Biochemist: The target is the competence protein TfoX from Bacilli: MKISDMKNLGAINEEKLNSVGIKSAEELQSIGTEKAYLLVKDLVDDEACLHFLYALEGAIQDIPKKDLTDQQRTELRKLYQRAK

The starting antibody Fv is: VH: EVQLQQSGPELVQPGASVKISCKTSGYTFTSPYIHWVKQSHGKSLEWIGGIILTNGQTSYKQSFKDKATLTVDKSSSTAYMELNSLTSEDSAVYYCATLGFLYWGQGTLVTVSA VL: DILLTQSPAILSVSPGERVSFSCRASQSIDTNLHWFQQRINGSPRLLIEYASRSVSGIPSRFSGSGSGTDFTLTINSVESEDIADYYCQQSRDFPFTFGSGTKLEIK

Folding the sequences together gives this model.
């Protein structure tokens, strides 16, 4: 399945993920949100934002990013701060 | 640190079923995808399928679709694989793995006695 | 399904020698090829991801190269602890598949 067919992720996000080798929804699910975020941040877009983290986690769970729980958002904010 | 602890070895008769557990720990914030992998003696590794721990969504290699059933217990952070209608061809070590195969369980030996 | 063919089945080398493991894919998998070590009675251990990217905690003597269909894992100077089976795995297409493996023996 193409990444751009997932929730929350469009063509721009797909291009960034493809450029670091993540070419499918199945591969993104396999490696997880943290690894995907760090690969893109480190190799393509040093300014990768917190909304990208929300988009990734929502996509992997197959839910809109607005439907992430407060606990999930808090944990993703911690990852975002560690990665700065 | 992420850890995967699998249930112990199984000795079973042909035609029976077996259920292997994979208890995960050390996750802090994401939905892990748990892979299951078969390794027959003297043979390569074969991907069986995987399951998202938090929502139970599964995927299977087509050849295992009628052999394996993947489930989760979200409250205990445990993934399960049930193998049905066992034959000698199912004798193998079975692994769970996560985060793009970075972390692996210790393996569960299943022996189907003839 | 993508077939990964590893050759040879067995490599036998002396300590300190350079050794290379070959993995060939039945169709292009870009750089979505990963290498694993498995010691006797052990679980697989990720060595190299995405053809050439290092994995934290893995000795620097391990390196990977290749793209498309032809991939190589190299150990610059083999140590006795490197006695193991080595597998390649692709993540480009579903289902994920592993190679047949190459056994490394130390003379």
């Amino acid at each position: 399945m193409k990444i751009s067919d997932m929730k929350n992720l469009g063509a721009i996000n797909e291009e960034k993920l493809n450029s670091v080798g993540i070419k499918s929804a199945e591969e993104l699910q396999s490696i997880g949100t943290e690894k995907a975020y760090l690969l893109v941040k480190d190799l393509v877009d040093d300014e990768a934002c917190l909304h990208f983290l929300y988009a990734l986690e929502g996509a992997i769970q197959d839910i809109p990013k607005k439907d992430l729980t407060d606990q999930q958002r808090t944990e993703l904010r911690k990852l975002y701060q560690r990665a700065k | 640190e992420v850890q995967l602890q699998q249930s112990g070895p199984e000795l079973v008769q042909p035609g029976a079923s077996v259920k292997i557990s994979c208890k995960t720990s050390g996750y802090t914030f994401t939905s892990p995808y748990i892979h299951w992998v078969k390794q027959s003696h003297g043979k390569s590794l074969e991907w069986i399928g995987g399951i998202i721990l938090t929502n139970g969504q599964t995927s299977y290699k087509q050849s295992f679709k009628d052999k394996a059933t993947l489930t989760v217990d979200k409250s205990s952070s445990t993934a399960y694989m049930e193998l049905n209608s066992l034959t000698s061809e199912d004798s193998a070590v079975y692994y769970c793995a996560t985060l793009g195969f970075l972390y692996w369980g210790q393996g569960t030996l299943v022996t189907v006695s003839a | 399904d993508i077939l990964l063919t590893q050759s040879p089945a067995i490599l036998s080398v002396s300590p300190g020698e350079r050794v290379s493991f070959s993995c060939r894919a039945s169709q292009s998998i870009d750089t979505n090829l990963h290498w694993f070590q498995q010691r006797i009675n052990g679980s697989p251990r990720l060595l190299i991801e995405y053809a050439s990217r290092s994995v934290s905690g893995i000795p620097s003597r391990f390196s990977g190269s290749g793209s498309g269909t032809d991939f190589t894992l190299t150990i610059n100077s083999v140590e006795s602890e490197d006695i193991a089976d080595y597998y390649c795995q692709q993540s480009r297409d579903f289902p994920f598949t592993f190679g047949s493996g190459t056994k490394l023996e130390i003379k």

Structural biologist: Every structure and binding outcome here is a computed prediction, not a measurement.

Biochemist: Numbering sequentially along each chain, with target residues unprefixed, the first variant has heavy-chain substitutions H:F29→Y and H:Q57→R. H:F29 rests against E34, E75 and L79, while H:Q57 grazes Q29 and D62. Any binding penalty?

Structural biologist: None; it's a large predicted bonus, and this becomes the current lead. H:Y29 lies against E34, K78 and L79, and H:R57 forms a salt bridge with D62. H:T54 gains a hydrogen bond to Q61, while H:S31 loses its backbone bond to E57. Charge pairing probably helps, though this variant can't separate the substitutions.

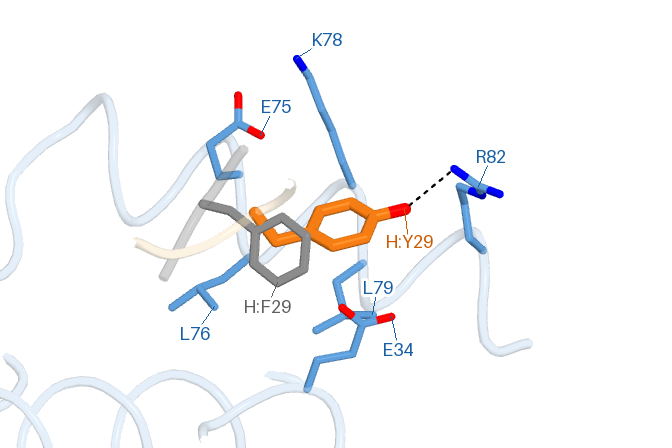
H:F29→Y near E34, K78 and L79, with the old side chain gray, the new one orange and target residues blue. Here and below, any dashes link polar atoms that lie close in one sampled model; the description keeps to bonds found in a majority of the models.

Biochemist: Next come H:G100→W and, in the light chain, L:R53→M. H:G100 shares a backbone hydrogen bond with S30, and L:R53 bonds to V20's backbone. Improvement or regression?

Structural biologist: A large predicted regression. No reliable binding arrangement emerges, so the new contacts are unknown. Tryptophan may not fit where the backbones meet, but either substitution could be responsible.

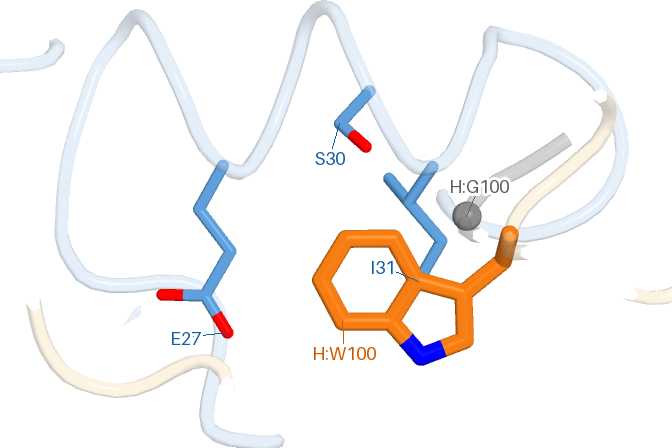
H:G100→W with target residues E27, S30 and I31.

Biochemist: H:R57→Y replaces the arginine paired with D62. Does it make the association less stable?

Structural biologist: Yes, the modeled association is less stable. Tyrosine only brushes Q29, and the H:T54 bond to Q61 disappears, although H:Y33 gains contact with S30. The likely cost is the salt bridge, which a neutral ring can't supply.

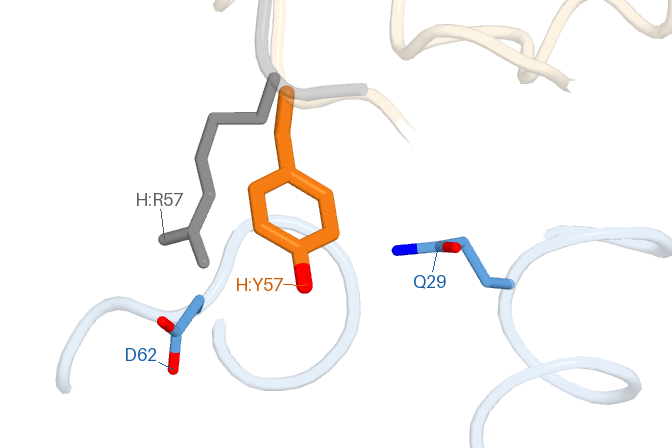
H:R57→Y with target residues Q29 and D62.

Biochemist: H:Y33 sits against Q29. Does H:Y33→F make a better binder?

Structural biologist: No, a worse one, by prediction. Phenylalanine still meets Q29, while H:T54 loses its bond to Q61. The tyrosine hydroxyl seems to matter, but its own contacts don't show why.

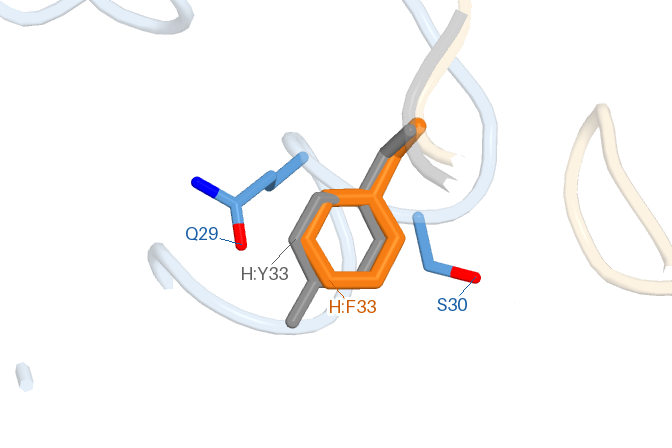
H:Y33→F with target residues Q29 and S30.

Biochemist: H:P32 has no lasting contact with the target. Is the H:P32→D variant worse at binding than the current lead?

Structural biologist: Yes, it's predicted to be far worse. Aspartate skims Q29 through G32, and H:S31 gains hydrogen bonds to T33 and E57, but H:Y29 loses E34, K78 and L79. Proline's rigidity may shape the loop so that this tyrosine reaches its patch.

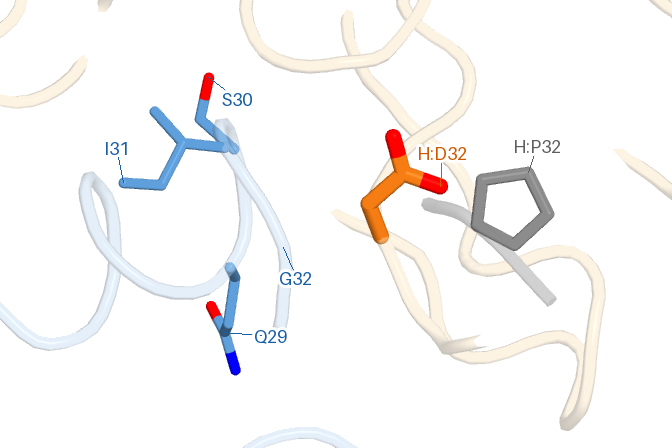
H:P32→D with target residues Q29 through G32.

Biochemist: H:R57 pairs with D62, while L:Y50 contacts G21 and E27 and hydrogen-bonds to the latter. Any binding penalty from H:R57→K with L:Y50→F?

Structural biologist: None predicted, and no bonus either, so the current lead stays. Lysine keeps the salt bridge, L:F50 retains only G21, and H:Y29 picks up R82. Either positive residue seems to serve D62, though the substitutions could be offsetting each other.

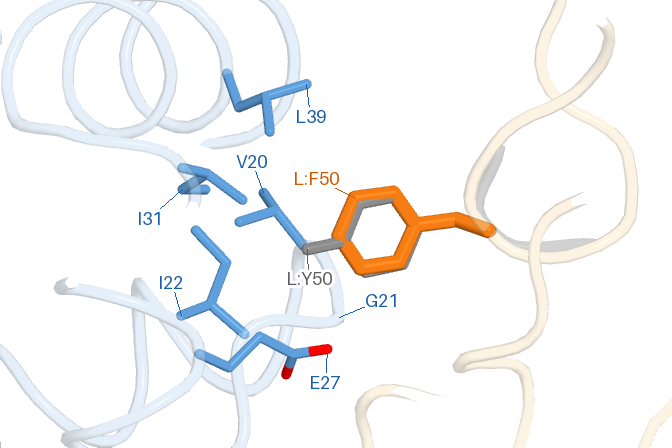
L:Y50→F with target residues including G21 and E27.

Biochemist: H:Y33 and H:I52 both lean on Q29. Is H:Y33→T with H:I52→S an improvement or a regression?

Structural biologist: A large regression in computed binding. Threonine hydrogen-bonds to Q29's backbone, but serine makes no consistent contact. Among other shifts, L:F96 loses E26. Shrinking two bulky neighbors probably removes more packing than a hydrogen bond repays.

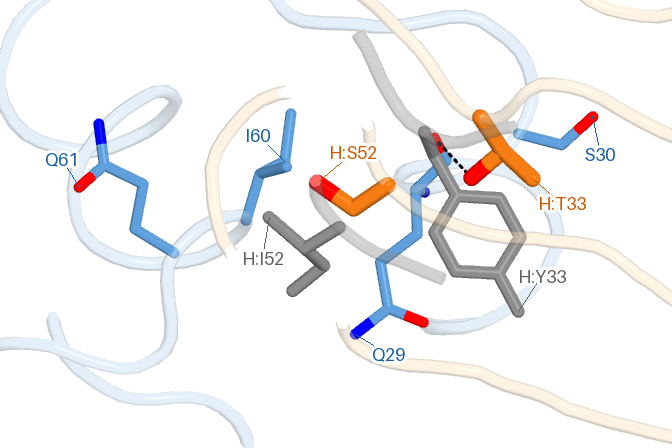
H:Y33→T and H:I52→S with target residues Q29, S30, I60 and Q61.

Biochemist: L:N32 hydrogen-bonds to E27 and G21's backbone, and L:F96 lies against E26 and S30. Do L:N32→W and L:F96→H destabilize the association?

Structural biologist: Yes, it's expected to be much less stable, and the binder can't be placed with confidence. Tryptophan may crowd a polar site, and histidine may pack less well, but neither is tested alone.

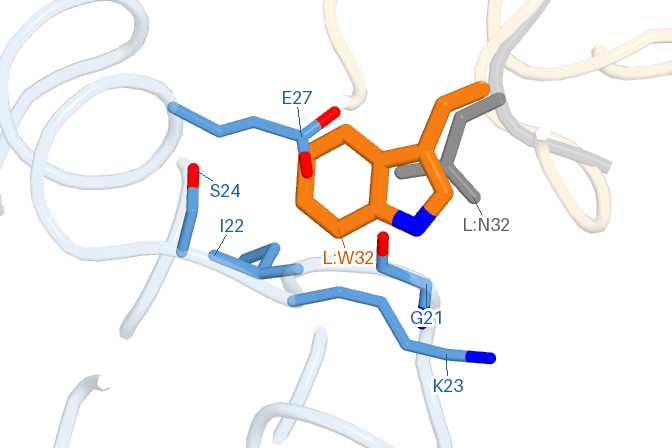
L:N32→W overlaid on the earlier design's pose, near G21, K23 and E27.

Biochemist: H:I52→L changes the branching of a side chain touching Q29. Does that make a better binder?

Structural biologist: Yes, in the prediction it does, and it joins the current lead. Leucine settles against I60 and Q61, and H:T54 trades its hydrogen bond to Q61 for packing. Leucine's shape plausibly reaches this surface better while keeping the hydrophobic bulk serine lacks.

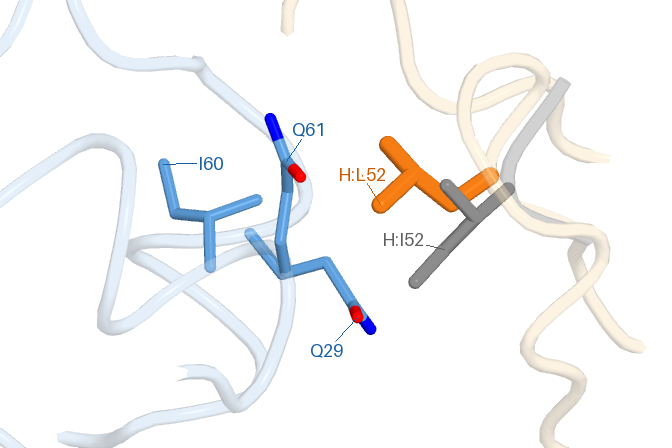
H:I52→L with target residues Q29, I60 and Q61.

Biochemist: L:S91 touches and hydrogen-bonds to E27, while L:R92 sits against the similarly charged K23. Is the variant with L:S91→F and L:R92→K worse at binding?

Structural biologist: Yes, it's modeled as worse. Phenylalanine touches E27 without the hydrogen bond, lysine hardly reaches K23 and S24, and L:F96 loses S30. The E27 carboxylate probably prefers a hydroxyl to a nonpolar ring, though the lysine may contribute.

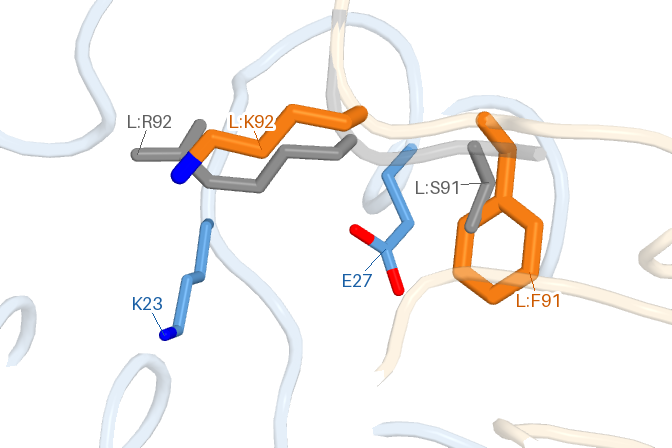
L:S91→F and L:R92→K with target residues K23 and E27.

Biochemist: H:N55 hydrogen-bonds to Q61's backbone, and H:R57 pairs with D62. Any penalty from H:N55→T with H:R57→Q?

Structural biologist: Yes, a predicted binding penalty. Threonine meets Q61 without that bond, glutamine only skirts I60 through D62, and H:T54 loses Q61. This fits D62 favoring a positive partner, but either lost polar interaction could matter.

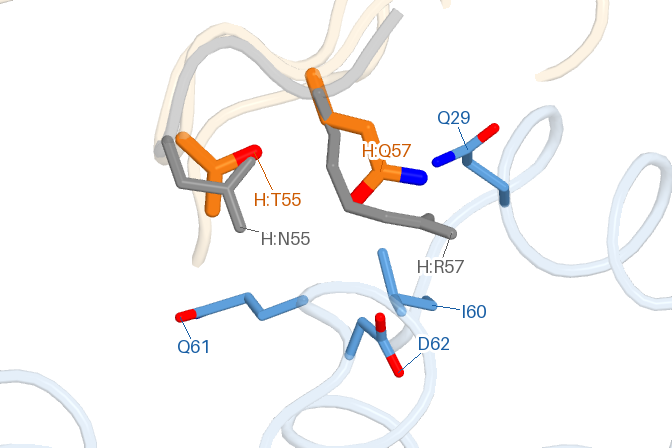
H:N55→T and H:R57→Q with target residues Q29, I60, Q61 and D62.

Biochemist: L:R53→D reverses the charge of the residue bonded to V20's backbone. Improvement or regression?

Structural biologist: A large regression in predicted binding. Aspartate finds no stable contact. It's shorter and can't donate a hydrogen bond to a backbone carbonyl, which likely explains the loss.

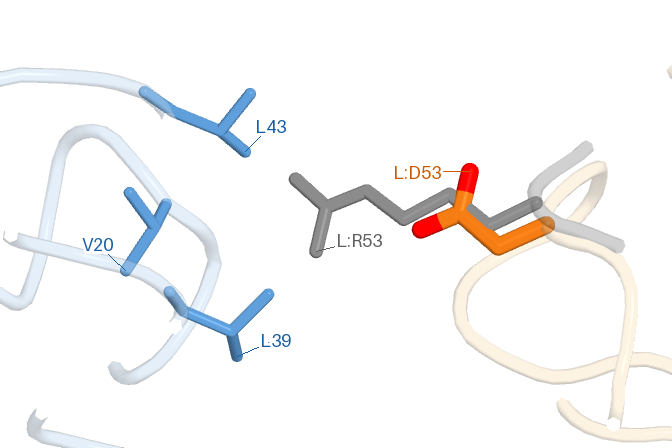
L:R53→D with target residues V20, L39 and L43.

Biochemist: In the current lead, H:Y29 contacts E34, K78 and L79 and hydrogen-bonds to R82. Does reverting it, H:Y29→F, make the association less stable?

Structural biologist: Yes, computed stability falls. Phenylalanine touches E34, L79 and R82 without the hydrogen bond, and H:T54 loses Q61. This isolates a benefit of tyrosine, probably from its hydroxyl.

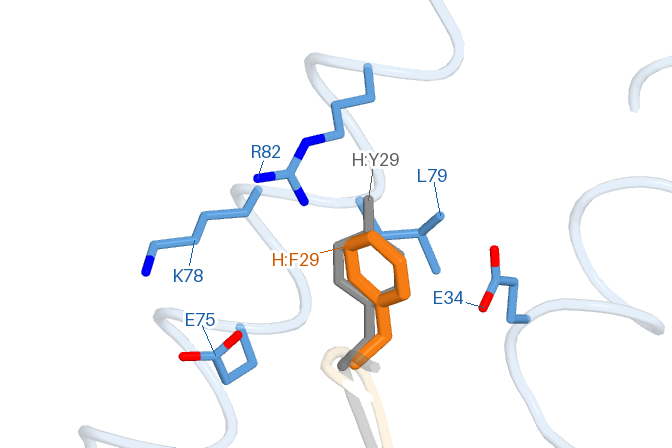
H:Y29→F with target residues including E34, L79 and R82.

Biochemist: H:L99 makes only glancing contact with S30 and I31. Does H:L99→S make a better binder?

Structural biologist: No, a far worse one is predicted. Serine contacts I31, and H:H35 gains a bond to S30's backbone, but H:L52 and H:T54 lose Q61, and H:R57 loses its packing against D62. The leucine may support the arrangement of the binding loops.

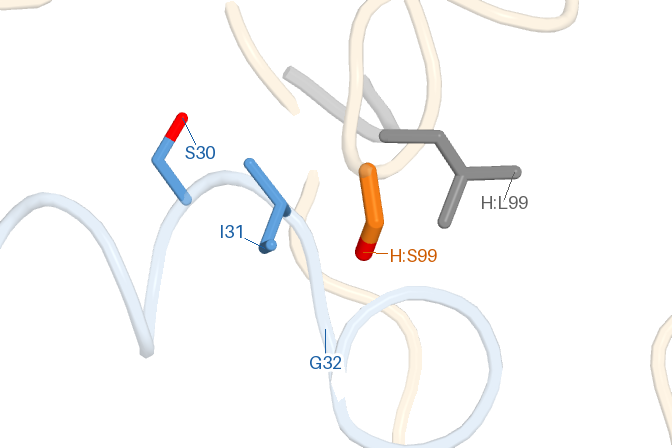
H:L99→S with target residues S30, I31 and G32.

Biochemist: H:S59 just grazes Q29. Is the H:S59→F variant worse at binding than the current lead?

Structural biologist: Yes, far worse in the prediction. Phenylalanine also just grazes Q29, and H:T54 loses Q61. The contacts don't explain so large a drop.

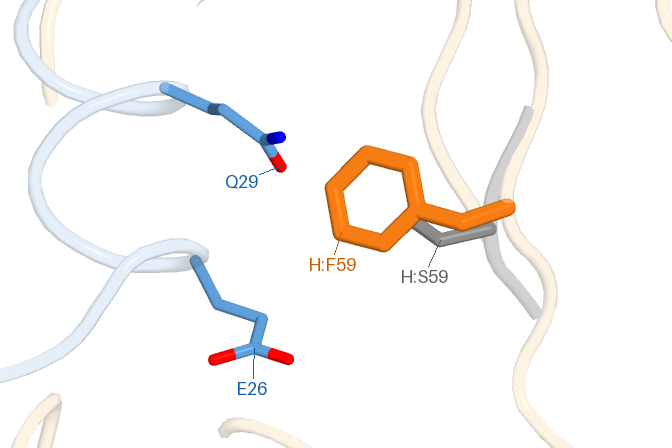
H:S59→F with target residues E26 and Q29.

Biochemist: Which design comes out best overall?

Structural biologist: The one carrying H:F29→Y, H:I52→L and H:Q57→R, predicted to bind far better than the start: VH: EVQLQQSGPELVQPGASVKISCKTSGYTYTSPYIHWVKQSHGKSLEWIGGILLTNGRTSYKQSFKDKATLTVDKSSSTAYMELNSLTSEDSAVYYCATLGFLYWGQGTLVTVSA VL: DILLTQSPAILSVSPGERVSFSCRASQSIDTNLHWFQQRINGSPRLLIEYASRSVSGIPSRFSGSGSGTDFTLTINSVESEDIADYYCQQSRDFPFTFGSGTKLEIK

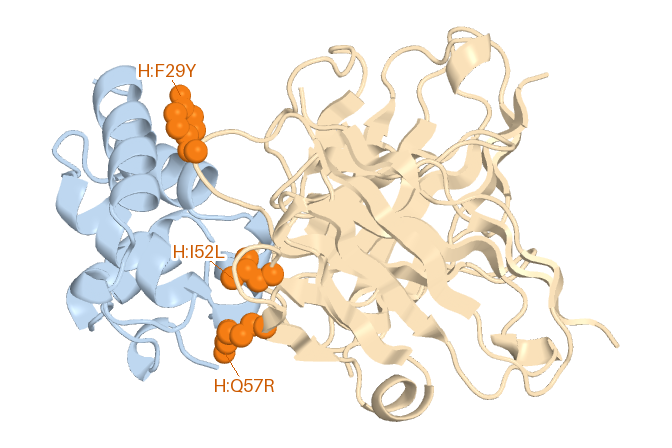
The whole final complex, with the target pale blue, the binder pale orange and the substituted side chains as orange spheres.

Biochemist: So what does this target want from a binder?

Structural biologist: The predictions favor tyrosine at H:29, packing against E34, K78 and L79 and bonding to R82; leucine at H:52 for I60 and Q61; and a positive side chain at H:57 for D62. They also favor keeping H:Y33 against Q29. In the confidently modeled final interface, H:N55 bonds to Q61's backbone, and H:H35 and H:G100 hold S30.

In the light chain, the favored design offers hydrogen-bond donors: L:N32, L:Y50 and L:S91 around E27, though the tyrosine's hydroxyl may be dispensable, and L:R53 for V20's backbone. L:F94 and L:F96 cover E26. The salt bridges from L:D30 to K23 and L:E49 to K35 remain untested.

The predictions discourage removing the charge facing D62, putting an acid at L:53 or a large ring at H:59 and, judging only from paired substitutions, adding bulk at H:100, L:32 or L:91. They also favor preserving H:P32 and H:L99, which scarcely meet the target but appear to position the residues that do.